The target is trafficking protein particle complex subunit 6B from Malassezia.

Target sequence: MAATLAQSAAYKTKRANDMVAQLHLDDPDARVPPALSSADEAEMANSRMEAVGAHAGACLVERLATDRPRTKDTLERVKFVCKELWTTVWDKQIDNLRTNHRGVFVLQDNHFRPLLGVRDAPVYVAQQLAYATGIIQGALRRLGVAASVHADASAMPQCAFHVRVAT

Starting nanobody, numbered sequentially along the chain: EVQLAESGGGLVEPGGSLRLSCAASGRDFEIYSMGWGRQAPGKQRELVATISTDGSTKYVDSVKGRFTISRDNAKNTVYLQMNSLKPEDTAVYYCNAEIGGEWGPGGNSWGQGTQVTVSS

Predicted structure:
């Protein structure tokens, strides 16, 4: 029952990713590093997934933002990520947007679709969080906002993305 | 969600002083507006002092000049220095952490409270 819903969300996400992933999947020279510890392998995989997300986020902004920013208002750019971009990738909007109005934003998704029905899969969870983090960072960078992003999924399937704008 | 634990309450004579501390845990202490509220018996809890993320402070008139709120982001701690205490300051004092929402509910957390009693 829960697996069917998780599979449906994953299939919708795949459609948004196909255009960007084609560039990475067509690289036959991608190297498999020598045998590494499982912690080192996980860290490298997460870094690769974050980079894939960042590229995807930037490309999605180019296709979605028909009137590239008419203002330099950082809050409006974050709202674009919460609404238009989130809907394109995960078929819903962010549920809560919070900010201290000093460059910190918290984007909360109460039922983050990649995590629905997931149990005892920490590698999968880490990769999905890295991908989503990358998408946010890449999209914001393409919109002119340099930011760091940290994901908190301590209360799954709830996930919160903490965005700090670089000063 | 941020968790708050107060300390420093106690019994003190009128005119005396106390310093309350609030230890915060959880993520992103520095994104919250912090504050101290108090609840006297039979009354509603009232927020008496706040300090924003940039250090700006606000006080209710009944404590201005007597209470000073401060924060230490490196230690995830908020303080309330209470001087010239009066019997009407007797209450349970609660630490507060708040952040407003652009849409959806904002975040608002309170601690368990620490008793302050001012009497001879």
């Amino acid at each position: 029952m829960a697996a069917t819903l998780a599979q449906s969300a994953a299939y919708k996400t795949k459609r948004a990713n196909d255009m960007v992933a084609q560039l990475h999947l067509d690289d036959p020279d991608a190297r498999v590093p020598p045998a590494l510890s499982s912690a080192d392998e996980a860290e490298m995989a997460n870094s690769r997934m974050e980079a894939v997300g960042a590229h995807a986020g930037a490309c999605l902004v180019e296709r979605l933002a028909t009137d590239r920013p008419r203002t330099k208002d950082t809050l409006e750019r974050v709202k674009f990520v919460c609404k238009e971009l989130w809907t394109t990738v995960w078929d819903k909007q962010i549920d809560n947007l919070r900010t201290n109005h000093r460059g910190v934003f918290v984007l909360q998704d109460n039922h983050f679709r990649p995590l629905l029905g997931v149990r005892d899969a920490p590698v999968y969870v880490a990769q999905q969080l890295a991908y989503a983090t990358g998408i946010i960072q890449g999209a914001l960078r393409r919109l002119g906002v340099a930011a760091s992003v940290h994901a908190d999924a301590s209360a799954m399937p709830q996930c919160a993305f903490h965005v700090r704008v670089a000063t | 969600e941020v968790q708050l634990a107060e300390s420093g309450g106690g019994l003190v004579e009128p005119g005396g002083s106390l310093r309350l501390s609030c230890a915060a845990s959880g993520r992103d202490f520095e994104i919250y507006s912090m504050g101290w509220g108090r609840q006297a018996p039979g009354k509603q809890r009232e927020l008496v002092a706040t300090i924003s993320t940039d250090g700006s402070t606000k006080y209710v008139d009944s404590v201005k000049g007597r209470f000073t709120i401060s924060r230490d982001n490196a230690k995830n701690t908020v303080y309330l220095q209470m001087n010239s205490l009066k019997p009407e300051d007797t209450a349970v004092y609660y630490c507060n952490a708040e952040i407003g929402g652009e849409w959806g509910p904002g975040g608002n957390s309170w601690g368990q409270g620490t008793q302050v009693t001012v009497s001879s």

All structures and outcomes below are computed predictions, and none is a laboratory measurement.

## Round 1: R27K/G104N

Due to R27K/G104N, the predicted interaction is undermined relative to the starting design, which remains the template. Binder R27, in CDR1, hydrogen-bonds to target H150 and forms a salt bridge with D152, while G104 in CDR3 grazes target D95 and N96. Lysine keeps the charge but lacks arginine's broad hydrogen-bonding group. The variant cannot be placed reliably, so neither substitution can be singled out.

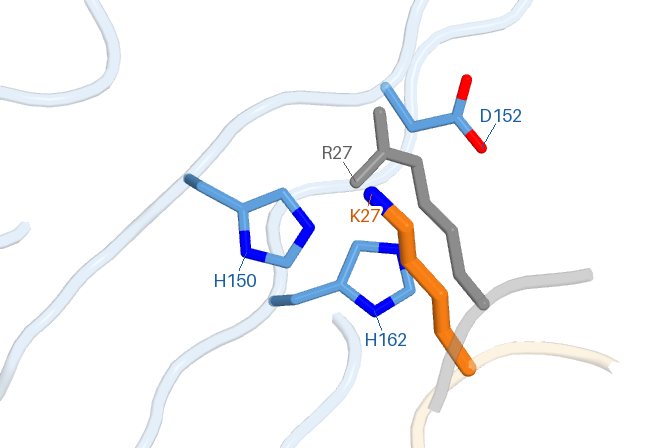
R27K near target H150, D152 and H162, with the old side chain gray, the new one orange and target residues blue. Here and below, any dashes link polar atoms that lie close in one sampled model; some don't hold up in repeat predictions, and the text doesn't count them.

## Round 2: E30M/G104L

Compared with the template, the E30M/G104L variant is predicted to bind more weakly and is dropped. Binder E30, in CDR1, forms a salt bridge with target R164 that neutral methionine cannot make. Leucine adds bulk at binder position 104, beside the target strand carrying D95 and N96. Either could matter, but the new contacts are uncertain.

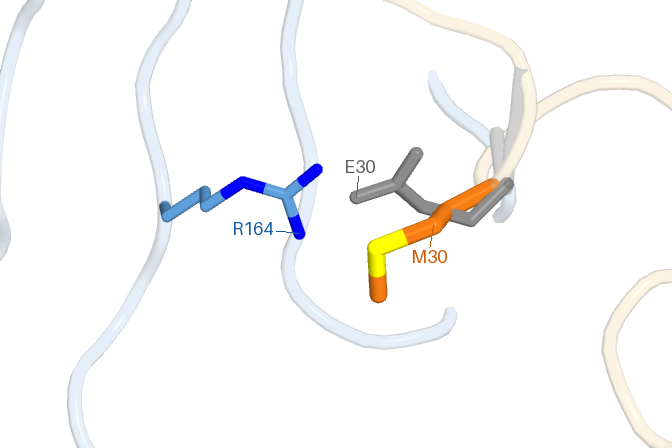
E30M near target R164, with the variant overlaid on the template's pose.

## Round 3: T53R/P105V

The T53R/P105V variant shows reduced predicted binding and is not kept. Binder T53, in CDR2, only brushes target N100 and R102, whereas P105 in CDR3 rests against target N96 and hydrogen-bonds to R98 through its backbone. No dependable arrangement emerges for the variant. Arginine may be repelled by target R102, and losing proline may loosen the loop.

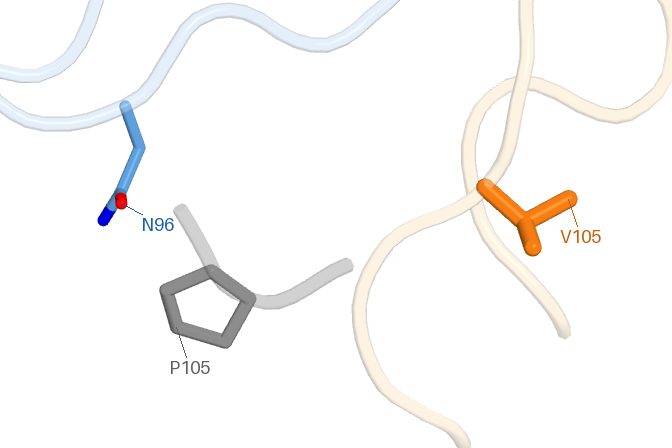
P105V near target N96, with the variant overlaid on the template's pose.

## Round 4: R27Y/G100L

With R27Y/G100L installed, the nanobody is expected to be an inferior binder, and the template stands. Tyrosine cannot reproduce the salt bridge from binder R27 to target D152. Leucine replaces a CDR3 glycine that skims target R98 and may crowd the loop, although the variant's placement is too uncertain to show this.

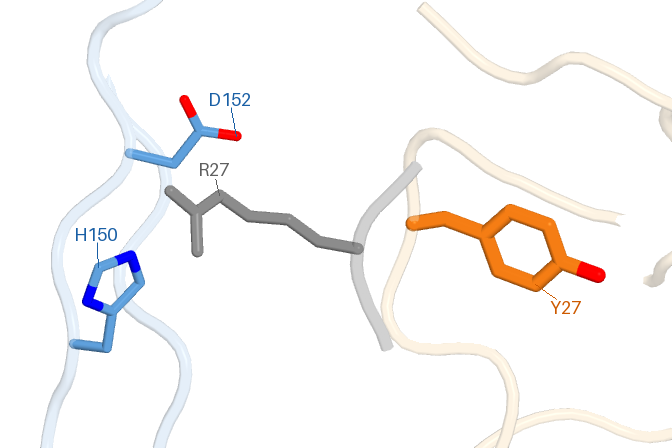
R27Y near target H150 and D152, with the variant overlaid on the template's pose.

## Round 5: D28Q/P105I

Due to D28Q/P105I, the modelled interaction is undermined, and both substitutions are discarded. Binder D28, in CDR1, hydrogen-bonds to target H162 and pairs with the charge of R164; glutamine is longer and neutral. As in round 3, a variant with a branched side chain in place of binder P105 has no settled pose, hinting that proline helps shape CDR3.

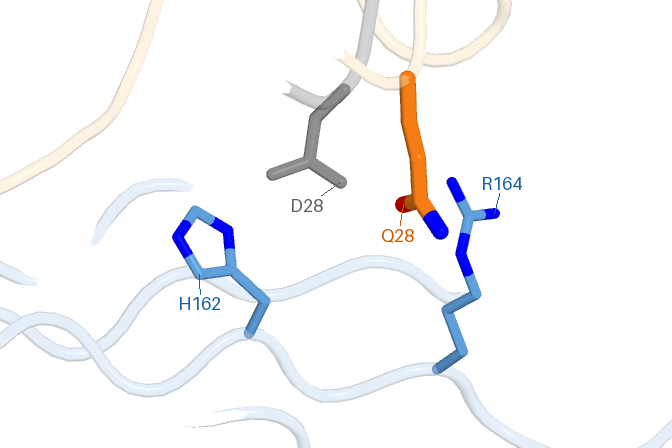
D28Q near target H162 and R164, with the variant overlaid on the template's pose.

## Round 6: D28N/G101S

Compared with the template, the D28N/G101S variant is predicted to bind more tightly, and it becomes the new template. Binder N28 gives up the salt bridge but hydrogen-bonds to target H162 and R164 and lies against V104. S101, in CDR3, makes only glancing contact with target N96, L97 and R98.

Nearby, binder E102 trades packing against target T99 for K79, and binder P105 exchanges its packing against target N96 for a backbone hydrogen bond. The gain could come from either substitution or from this resettling of the loop.

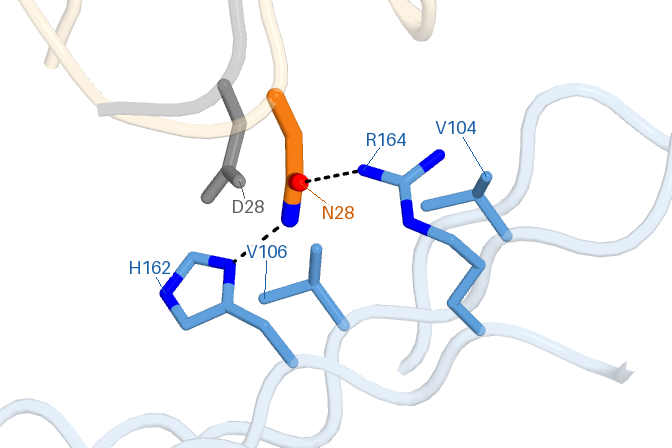
D28N among target V104, V106, H162 and R164.

## Round 7: G106T/G107Q

The G106T/G107Q variant shows reduced computed binding and is set aside. In CDR3, the backbone of G106 hydrogen-bonds to target R98, whereas T106 holds no lasting contact. Binder Q107 stays as peripheral as the glycine it replaces. Although binder E102 regains its packing against target T99, the lost bond, perhaps dependent on glycine's flexibility, may count for more.

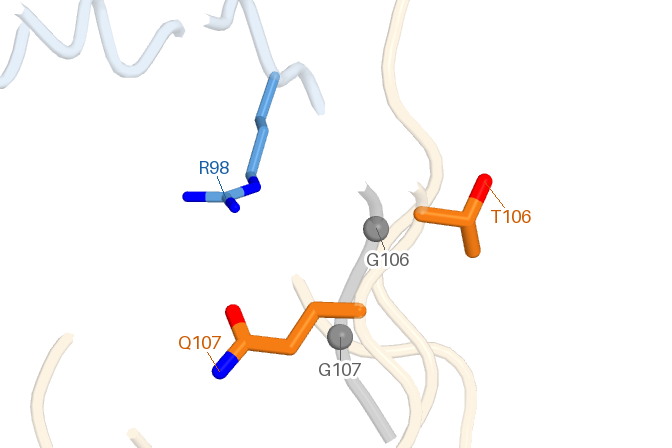
G106T and G107Q beside target R98.

## Round 8: N28D/I31Y

With N28D/I31Y installed, the nanobody is predicted to be a poorer binder, so the template is retained. Binder I31, in CDR1, sits against target T99 and N100, where a tyrosine ring may be too large. Aspartate also replaces the binder asparagine that bonds to target H162 and R164. Without a reliable model of the complex, the two effects remain unresolved.

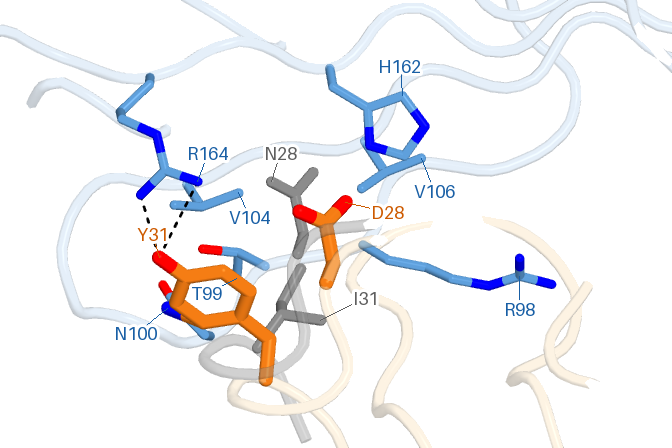
N28D and I31Y near target T99, N100, V104, H162 and R164.

## Round 9: I31T/G106Y

Due to I31T/G106Y, the predicted interaction is severely undermined, and the variant is dropped. Threonine offers less nonpolar surface than binder I31 presents to target T99 and N100. Tyrosine replaces the binder glycine whose backbone bonds to target R98. The new contacts cannot be assigned, but the result, like that of round 7, fits a preference for glycine at 106.

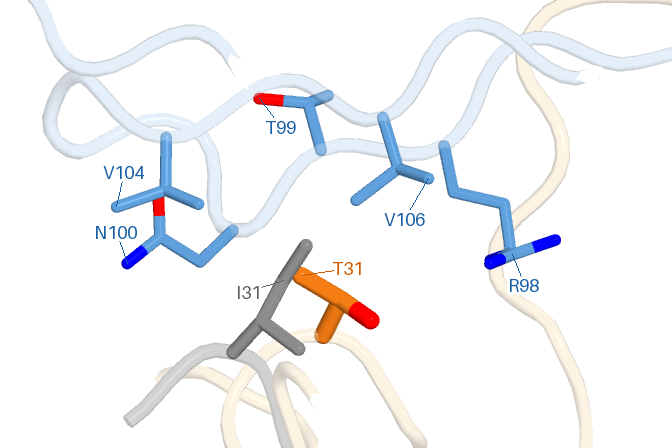
I31T near target R98, T99, N100, V104 and V106.

## Round 10: R27N/P105L

Against the template, the R27N/P105L variant is predicted to bind far more weakly and is not kept. Binder R27 hydrogen-bonds to target H150 and lies against both H150 and H162, while the backbone of binder P105 bonds to target N96 and R98. The variant finds no clear position on the target. Asparagine's shorter reach and the loss of proline's rigidity are both plausible causes.

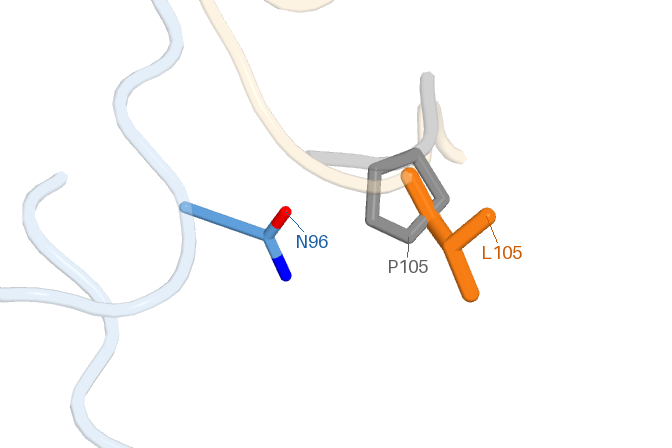
P105L beside target N96.

## Round 11: I99W/W103I

The I99W/W103I variant shows improved predicted binding and becomes the template. In CDR3, W99 leans on target R98 as isoleucine did, now offering an aromatic face that generally suits arginine. Binder I103 loses tryptophan's contacts with target K79 and I94 but still nestles against C82, K83 and L97. Its backbone keeps the hydrogen bond to target L97 and adds one to N96.

Binder S101 now hydrogen-bonds to target N96 and the L97 backbone, and binder I31 reaches target V106. The smaller residue at 103 may let CDR3 fit the target strand more closely, though the substitutions are not tested separately.

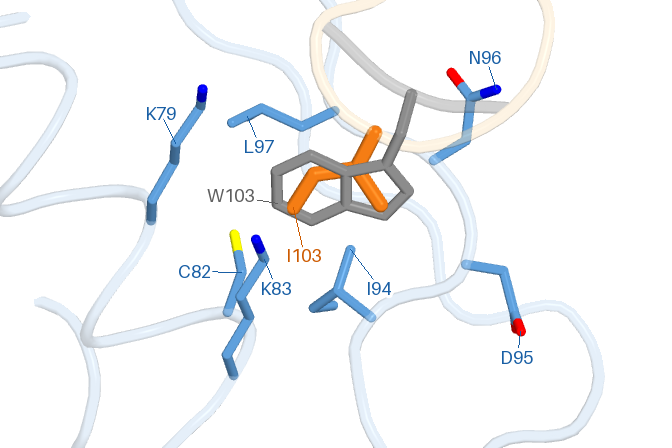
W103I among target K79, C82, K83, I94, N96 and L97.

## Round 12: R27N/S101P

With R27N/S101P installed, the nanobody is expected to be a far inferior binder, and the template stands. Binder N27 hydrogen-bonds to target D152 but loses arginine's contacts with H150 and H162. Proline at binder position 101 has neither a hydroxyl nor a backbone NH, and serine's bonds to target N96 and L97 disappear. Losses in both loops probably contribute.

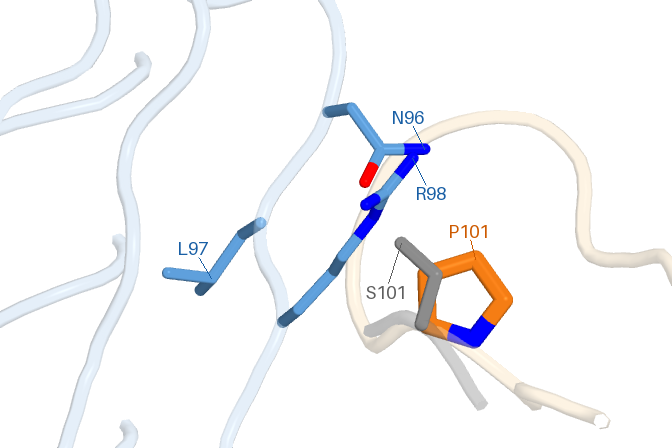
S101P beside target N96, L97 and R98.

## Round 13: D54G/I103W

Due to D54G/I103W, the computed interaction is weakened, and neither substitution is kept. Position 54, in CDR2, only grazes target R102 before and after. Binder W103 recovers contacts with target K79 and I94 but lacks isoleucine's backbone bonds to N96 and L97, and binder E102 shifts its packing from target H101 to T99. Backbone pairing may thus matter more than added bulk, although G54 could also affect its own loop.

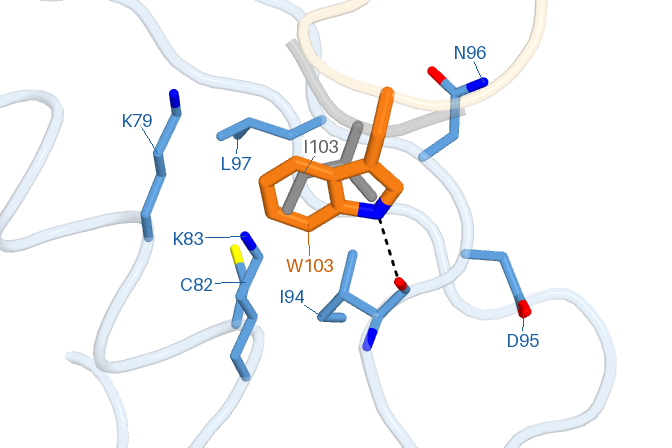
I103W among target K79, C82, K83, I94, N96 and L97.

## Round 14: N28D/W99E

Relative to the template, the N28D/W99E variant is predicted to bind more weakly and is discarded. Binder D28 forms a salt bridge with target R164 and keeps its hydrogen bond to H162, though it no longer rests on that histidine. Binder E99 stays against target R98 and adds a salt bridge. The contacts do not readily explain the decline; the cost of stripping water from charged groups may offset the new pairings.

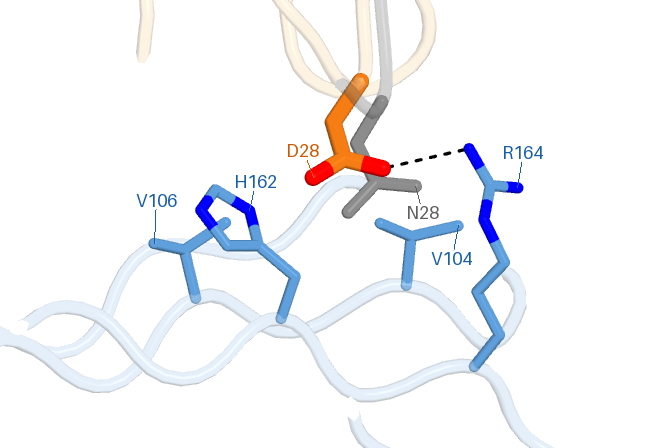
N28D among target V104, V106, H162 and R164.

## Round 15: E102K/I103W

The E102K/I103W variant shows greatly reduced predicted binding and is dropped. Binder E102 forms a salt bridge with target K79, hydrogen-bonds to H101, lies against L75 and pairs its backbone with L97. Lysine would bring like charges together, and the variant cannot be docked with confidence. Because I103W accompanies a smaller decline in round 13, the charge reversal probably contributes substantially.

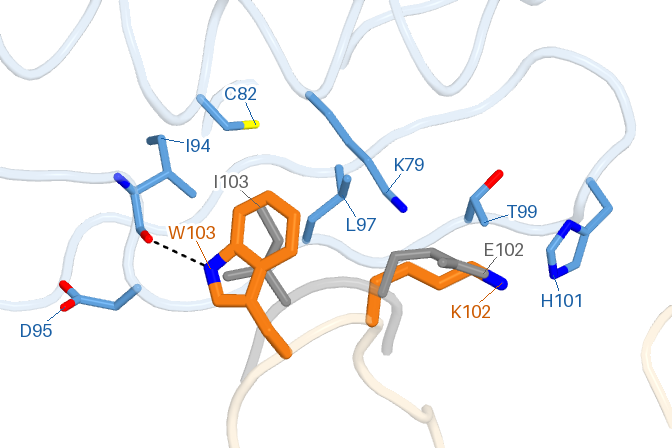
E102K and I103W near target K79, C82, L97, T99 and H101.

## Round 16: Y32S/I103V

With Y32S/I103V installed, the nanobody is predicted to be a much poorer binder, so the template is retained. Binder V103 still holds target L97 but loses C82, K83 and N96, suggesting that valine is too short to span strand and helix. In CDR1, S32 loses tyrosine's faint contact with target R98. Hydrogen bonds from binder N28 to target H162 and binder S101 to target N96 also vanish, as does binder E102's packing against target H101. Either substitution could cause this wider loosening.

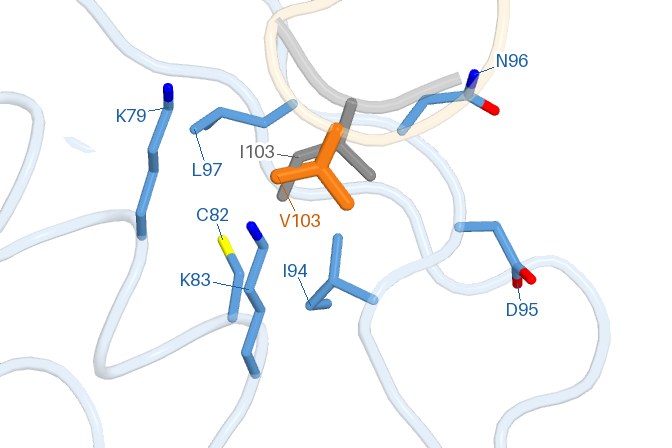
I103V among target C82, K83, N96 and L97.

## Round 17: R27L/I103L

Due to R27L/I103L, the predicted interaction is undermined, and the variant is set aside. Binder L27 still touches target H162 but loses H150, to which its side chain cannot hydrogen-bond. Binder L103 preserves the contacts with target C82, K83 and L97 but lacks the backbone bond to N96. Since much of the packing survives, the missing hydrogen bonds are a plausible cause.

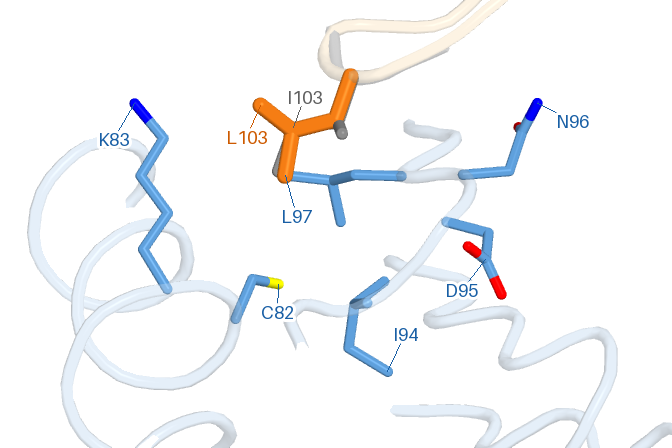
I103L among target C82, K83, N96 and L97.

## Round 18: N28D/I31V

Compared with the template, the N28D/I31V variant is predicted to bind more tightly and is carried forward. Binder D28 keeps the hydrogen bond to target H162 but leaves V104 and R164, instead resting on V106 and forming a salt bridge with R98. Binder V31 retains target T99 and V106 and exchanges R98 for V104. N28D also appears in the declines of rounds 8 and 14, so its value may depend on its partner, with the smaller valine perhaps opening a path to target R98.

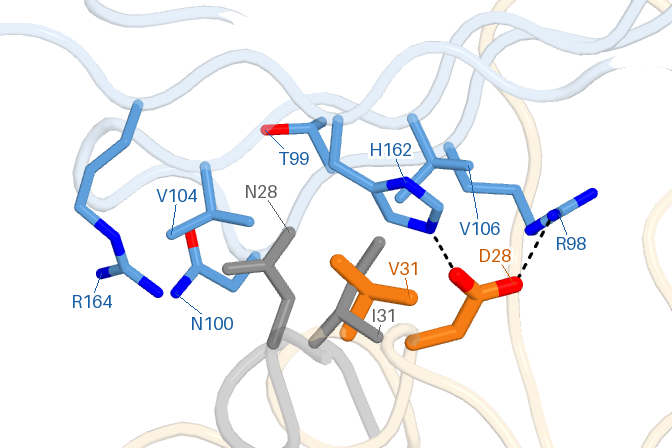
N28D and I31V near target R98, T99, V104, V106 and H162.

## Final design and target preferences

The round 18 variant is the best design overall, with predicted binding far better than at the start. It carries I31V/I99W/G101S/W103I, position 28 having returned to aspartate.

Final sequence: EVQLAESGGGLVEPGGSLRLSCAASGRDFEVYSMGWGRQAPGKQRELVATISTDGSTKYVDSVKGRFTISRDNAKNTVYLQMNSLKPEDTAVYYCNAEWGSEIGPGGNSWGQGTQVTVSS

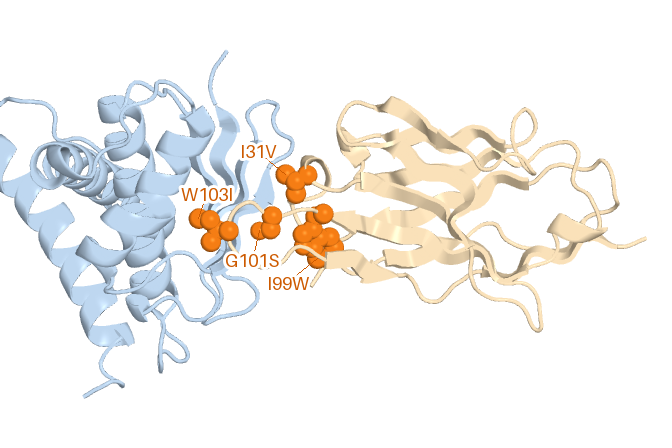
The final complex, with the target pale blue, the binder pale orange and side chains that differ from the start as orange spheres.

The predictions favor a CDR3 whose backbone pairs with the target strand around L97. Binder position 102 suits glutamate, facing target K79 and H101. Position 103 suits isoleucine, which reaches target C82 and K83 while keeping backbone bonds to N96 and L97. In support, the binder favors a small hydrogen-bonding serine at 101, tryptophan at 99 against target R98, and retention of P105 and the neighboring glycines.

In CDR1, the predictions favor a long arginine at 27 against target H150 and H162, and an acidic residue at 30 opposite target R164. They also favor aspartate at 28, bridging to target R98, when paired with a compact, nonpolar valine at 31.

Changes to avoid are a positive charge at binder position 102, proline at 101, tyrosine or threonine at 31, replacement of R27, and bulky residues in place of the CDR3 glycines. Extra salt bridges alone do not ensure better predicted binding. Because every round combines substitutions, each single-position preference remains an inference.